Reshaping a nanobody against a DUF1330 domain protein

The binder covers a surface of the DUF1330 domain-containing protein from Rhodobacterales where a helical stretch lies beside beta strands. The helix offers acidic and polar side chains alongside leucine and methionine, while the strands offer arginines and backbone groups available for hydrogen bonding.

Target sequence: MAVTVLALTTLHPGGDAALQTYLDVVGPLMESAGARLVSRHAVARVLAGDGPARYVSLVSYPSEAAVREVFESPAYLALSSVKAAAFSHYEVSLLDRMV

Starting nanobody (VHH): QVQLQESGGGLVMTGGSLRLSCAVSGRTSTLNVMAWFRQAPGKEREFVSGMRWNSGSSYSADSVKDRFTISRDKTKNTVYLQMNSLKPEDTAVYYCAAERLPMDLSLIEANDLMYWGQGTQVTVSS

Folding the sequences together gives this model.
């Protein structure tokens, strides 16, 4: 059963090289796992609270197992310093349907 | 780190043809999707045609699918839009865009693409 992953990200100013390194690894992992970017939105204005991040992205995966193929992979787990250099805010969550 | 520059726009008569080019530079080895969008005066950018960089499979909007063809030359890092049987309603600024993450070509929207060129003007006169 297809599942949705939420990504909340803000890019570091000057972190473009690190972002490209991150995408060099994550792009092929996502493609191999059957992931598809569904939508991407920039936060236009925070209406209440602190705001989630600069960008909100929804990604479809064909199964929870496919999500684990990416996020539990050795290649992904090795990206911690690259992620810290690329993103000032980085949160990724598996979403569940409420009904 | 991915930069896009369009060229090939200009003035053309109804029924004519143009080929647009989009030169891709920087980190091109991990591109996934390339697309053309267009924006007529006073309108939102609209999807024209898109393709997977590696496989070459493509998808075009219904309004142009019989007349426009997207293609690429991987050795030149260039994406093309061949526009045939041009009509006045094709008048717009045409933009090349790119994304490194996989996506469904039939669902591409402008907000989904991370990299954009500056645009090239196409004017179709009667």

Residues are numbered sequentially along each chain, not by an antibody scheme. All structures and binding outcomes here are computed, and none is measured. The nanobody initially meets the target mainly through its CDR1 and CDR3 loops. Each mutant is built on and compared with the baseline, the best design so far.

1. R27P/R52L replaces two binder arginines. R27 in CDR1 forms a salt bridge with target D24, packs against Q20 and hydrogen-bonds to the A17 backbone, while R52 in CDR2 sits near the like-charged target R36. In the prediction, the pair appears detrimental to binding. No reliable pose emerges. Proline cannot supply the arginine's polar contacts, a loss that may outweigh any relief of repulsion at position 52.

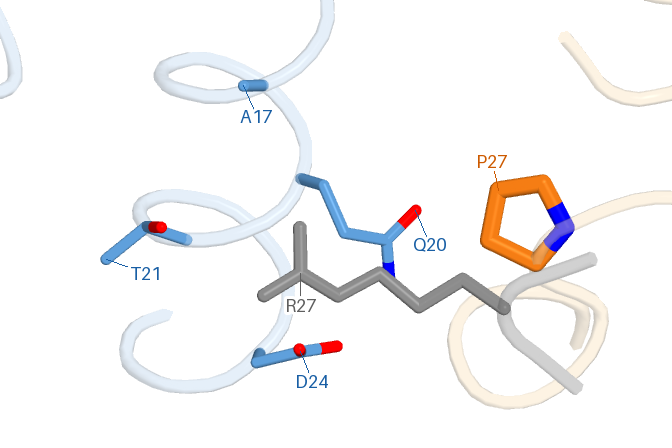
R27P near target A17, Q20 and D24, with the old side chain gray, the new one orange and target residues blue. Throughout, dashed lines are the polar contacts of just the one model drawn; a bond that most other predictions lack is treated as absent in the text.

2. P102Q/D112G alters CDR3. Binder P102 rests against target M30 and E31 and shares a backbone hydrogen bond with L37, and binder D112 hydrogen-bonds with target R40. With this mutant, binding is expected to fall far below the baseline. Its placement is uncertain. Removing a proline and adding a glycine could both loosen a loop that must align its backbone with the target strand.

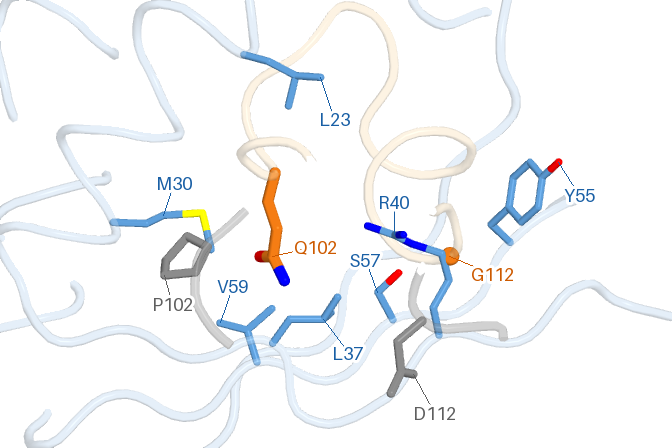
P102Q/D112G overlaid on the baseline pose, near target M30, L37 and R40.

3. The binder is changed by E99F/D112T, at two acidic CDR3 residues that engage target R40, E99 by a salt bridge and D112 by hydrogen bonds. What follows is a large predicted impairment. The complex cannot be modelled with confidence. Phenylalanine cannot pair with the arginine's charge, a plausible cause, although the threonine may contribute.

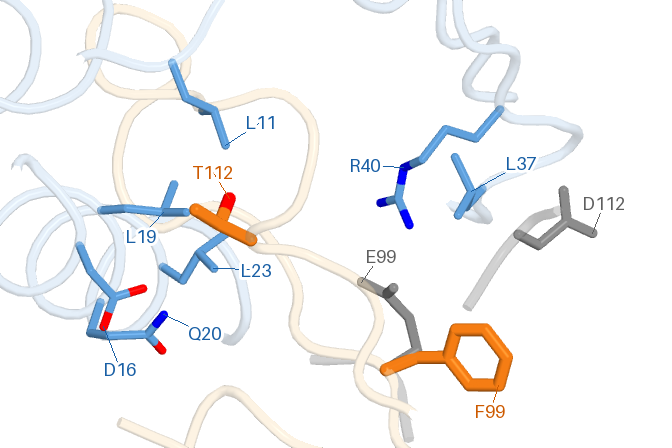
E99F/D112T overlaid on the baseline pose, near target L23, L37 and R40.

4. R100Y/M103I also lies in CDR3. Binder R100 hydrogen-bonds to target Q20, packs against Q20 and L23 and forms a salt bridge with D24, whereas binder M103 only grazes target R36 and L37. The pair strengthens predicted binding and becomes the baseline. Y100 gives up the salt bridge but keeps the packing and a hydrogen bond to Q20, and I103 settles against L37. Binder T30 and P102 gain contact with target P28 and R36 respectively, while binder Q1 and D112 lose hydrogen bonds. Better nonpolar packing may explain the gain, though neither substitution can be credited alone.

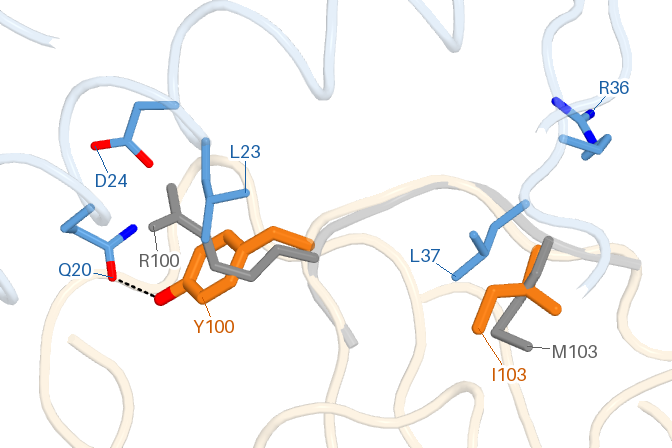
R100Y/M103I beside target Q20, L23, D24, R36 and L37.

5. R52L/Y100F removes the binder's charge near target R36 and the hydroxyl of binder Y100, the residue bonded to target Q20. The mutant is probably a much worse binder, according to the prediction. No dependable pose is found. Phenylalanine keeps the ring but cannot make a side-chain hydrogen bond. However, R52L also features in mutant 1, so either substitution could be responsible.

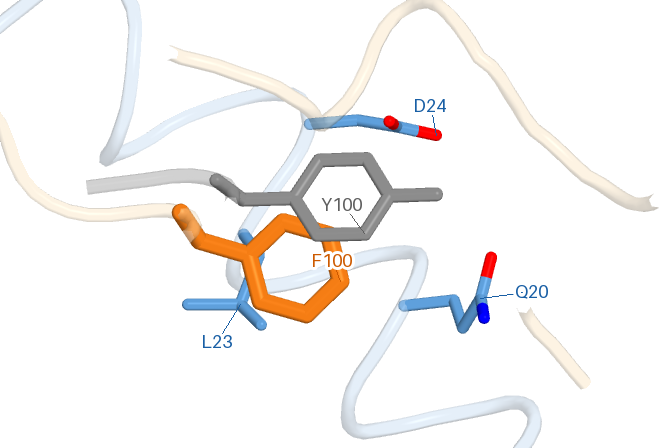
Y100F beside target Q20, L23 and D24.

6. D104R/N111H changes CDR3 residues at the margin of the interface: binder D104 brushes target R36, and binder N111 brushes target R40 and H41. The pair appears severely detrimental to predicted binding. The pose is unresolved, and such faint original contacts explain little. One possibility is repulsion between the new arginine and target R36.

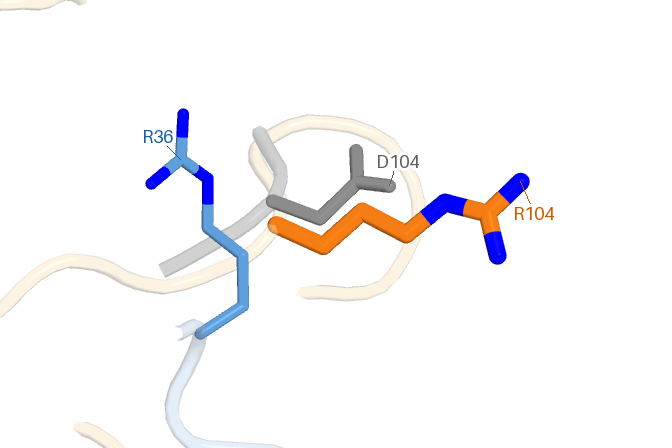
D104R overlaid on the baseline pose, near target R36.

7. Y100R/I103A restores the binder's original arginine opposite target Q20 and L23 and trims the isoleucine that leans on target L37. Binding is expected to drop sharply relative to the baseline. The mutant has no well-defined pose. Since the starting design accommodates R100, suspicion falls on alanine, which may be too small to cover L37 or support the loop.

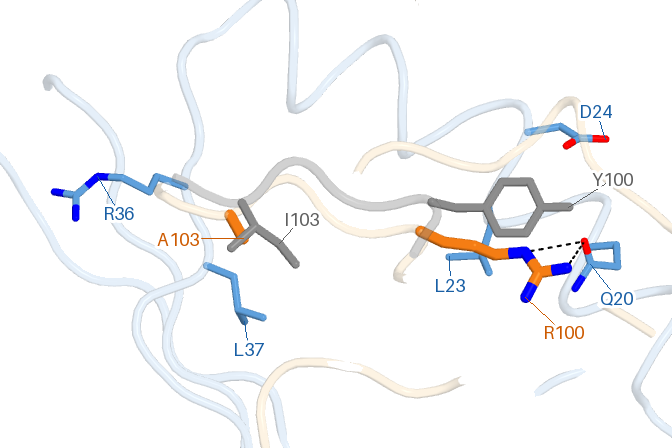
Y100R/I103A beside target Q20, L23, D24, R36 and L37.

8. The same binder positions, facing target Q20, L23 and L37, are changed by Y100F/I103N. The computed result is a major impairment. Again the binder cannot be placed reliably. Position 100 loses its hydroxyl while position 103 presents a polar amide to a leucine, and either could be costly.

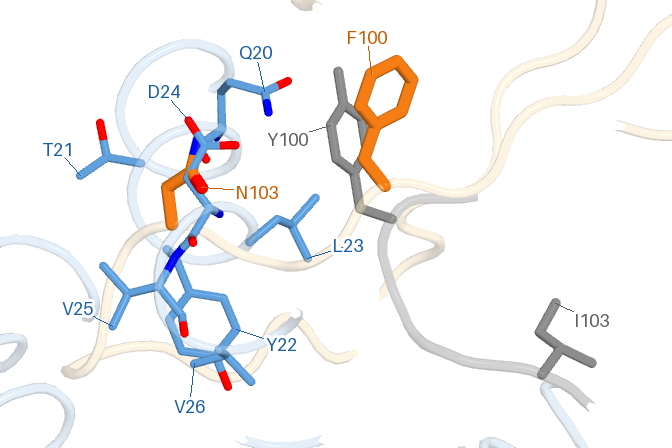
Y100F/I103N overlaid on the baseline pose, near target Q20, L23 and D24.

9. N32H/D112Q spans both main loops. Binder N32 in CDR1 hydrogen-bonds to target E31, and binder D112 now bonds to target R40 only through its own backbone. The pair strengthens modelled binding and is carried forward. H32 makes only glancing contact with E31, but Q112 keeps the R40 bond, packs against target V38 and hydrogen-bonds to the backbone of L37 and V38. Binder N111 adds a backbone bond with R40, binder M114 meets target Y55, and binder T30 leaves target P28. Glutamine's longer reach and ability to donate hydrogen bonds probably suit the strand, although its effect is not separated from the histidine's.

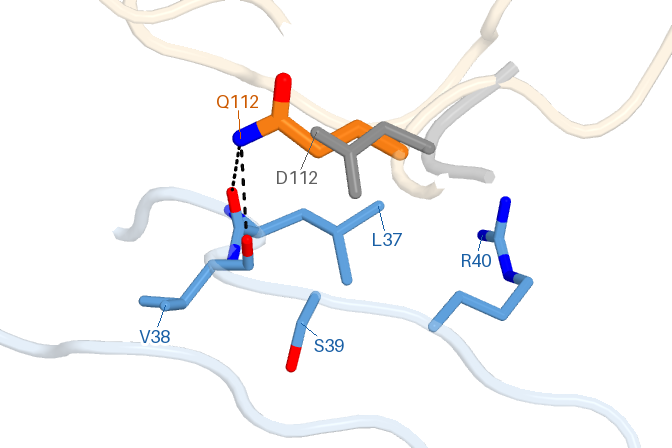
D112Q beside target L37, V38, S39 and R40.

10. H32D/L101V replaces the binder histidine skirting target E31 and the CDR3 leucine lying against target L23 and M30. The prediction marks this as a much poorer binder. D32 brings a negative charge close to E31, and V101 reaches M30 but no longer L23. Repulsion and reduced packing are both plausible causes, despite new contact between binder Q112 and target L37.

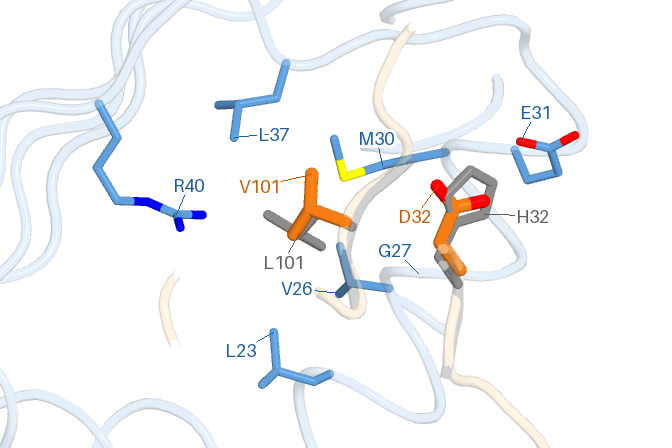
H32D/L101V near target L23, M30 and E31.

11. T30S/S55D changes binder T30, which packs against and hydrogen-bonds to target D24, and binder S55 in CDR2, which has no persistent target contact. The pair appears inconsequential for predicted binding, and the baseline stands. S30 preserves the threonine's contacts, binder S29 gains a hydrogen bond to D24, and D55 stays uninvolved. The hydroxyl shared by serine and threonine seems sufficient here.

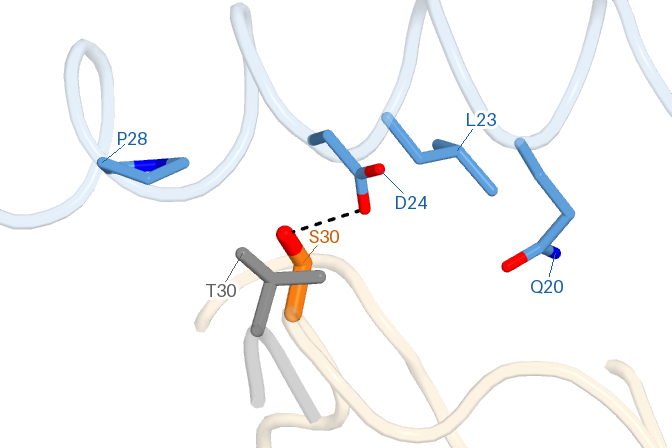
T30S near target Q20, L23, D24 and P28.

12. L101I/L113I swaps two CDR3 leucines for their isomer. Binder L101 contacts target L23 and M30, and binder L113 lightly touches target R40. Binding is expected to decrease relative to the baseline. Yet I101 keeps its partners and adds target L37, I113 still grazes R40, and binder T30 regains target P28. The contacts do not explain the decline. Branching close to the backbone, common to isoleucine and the earlier valine at 101, might strain the loop.

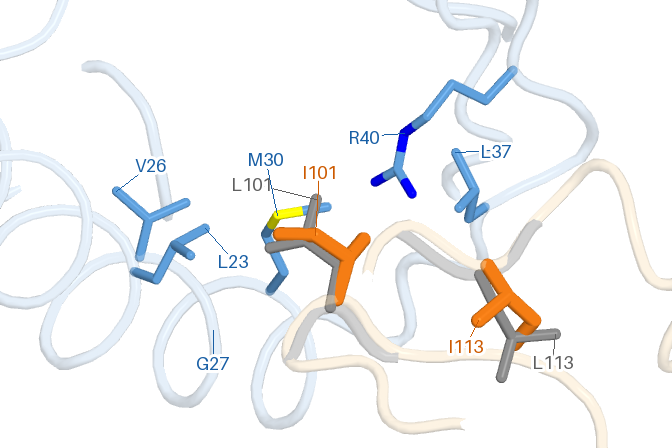
L101I/L113I near target L23, M30, L37 and R40.

13. The binder is changed by P102K/Q112F. Its P102 touches target M30 and E31 and bonds to the L37 backbone, while its Q112 bonds along target L37, V38 and R40. A large loss of predicted binding follows. No trustworthy pose remains. Lysine lacks proline's rigidity and phenylalanine lacks glutamine's amide, so both holds on the strand may suffer.

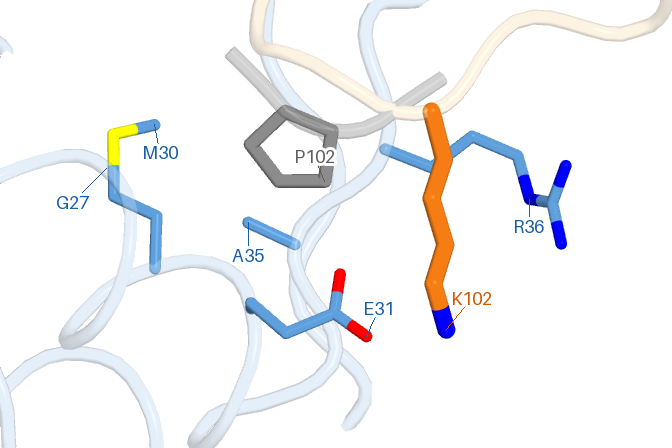
P102K near target M30, E31, A35 and R36.

14. T30S/M34V revisits the binder threonine bonded to target D24, now together with a CDR1 methionine that has no lasting target contact. The pair strengthens predicted binding and becomes the baseline. S30 retains the D24 contacts, and V34 stays out of the interface. Framework residue Q1 of the binder now packs against target L19 and hydrogen-bonds with Q20 and the D16 backbone. Because T30S belongs to a neutral pair in mutant 11, valine may be acting indirectly on the binder's shape, but it is never tested alone.

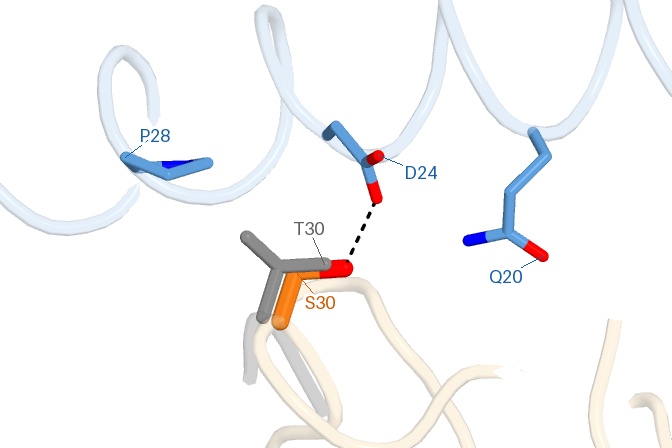
T30S near target Q20, D24 and P28.

15. Y100Q/I103Q replaces the binder tyrosine on target Q20 and L23 and the isoleucine that now only skims target R36 and L37. The mutant is predicted to be a far worse binder. Its pose is indeterminate. Glutamine can form hydrogen bonds, but probably replaces neither the ring's broad surface nor isoleucine's nonpolar bulk.

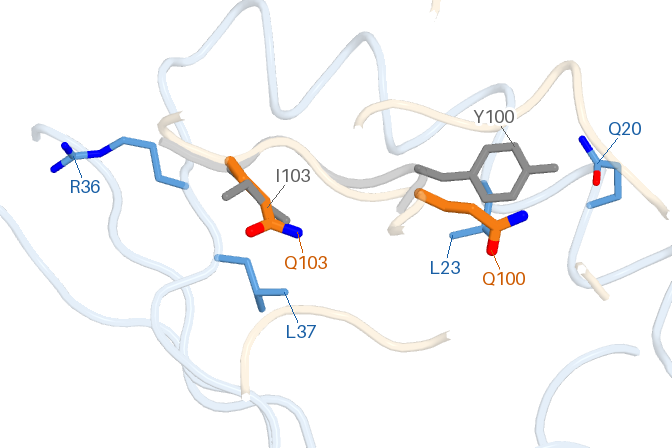
Y100Q/I103Q beside target Q20, L23, R36 and L37.

16. Y100V/D104E shortens the binder side chain facing target Q20 and L23 and lengthens the acid just touching target R36. The pair appears strongly detrimental to computed binding. E104 packs against R36 and forms a salt bridge, but V100 touches only L23, and binder Q1 loses its recently gained contacts with target D16, L19 and Q20. The new ion pair apparently cannot offset a weaker grip on the helix.

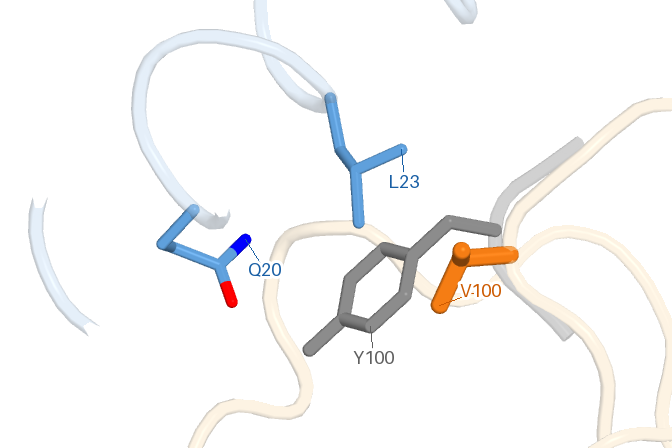
Y100V beside target Q20 and L23.

The best design overall is mutant 14, which carries T30S/N32H/M34V/R100Y/M103I/D112Q. It is predicted to bind far better than the starting nanobody, with a confidently modelled interface.

Final sequence: QVQLQESGGGLVMTGGSLRLSCAVSGRTSSLHVVAWFRQAPGKEREFVSGMRWNSGSSYSADSVKDRFTISRDKTKNTVYLQMNSLKPEDTAVYYCAAEYLPIDLSLIEANQLMYWGQGTQVTVSS

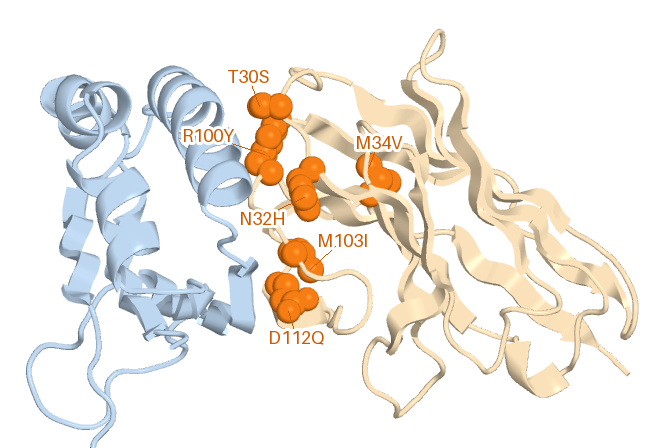
The final complex, with the target pale blue, the binder pale orange and side chains that differ from the start as orange spheres.

The predictions favor a binder that holds helix and strand together, though paired substitutions leave each individual preference an inference. On the helix, they favor tyrosine at binder position 100, combining a ring with hydrogen bonding against target Q20 and L23. Target D24 is served by binder R27 and a small hydroxyl side chain at 30, with binder Q1 reaching target D16, L19 and Q20. Target M30 suits leucine at 101 and proline at 102.

Along the strand, the predictions favor backbone pairing from binder P102 and N111, glutamine at 112 for target L37 and V38, glutamate at 99 for target R40, and methionine at 114 against target R40 and Y55. Isoleucine at 103 and valine at 34 may provide support. They disfavor designs with small or polar residues at 103, valine or isoleucine at 101, or replacement of binder P102 or Y100. New like charges near target E31 or R36 are also best avoided, although binder R52 is tolerated beside R36 and both mutants that remove it fare worse.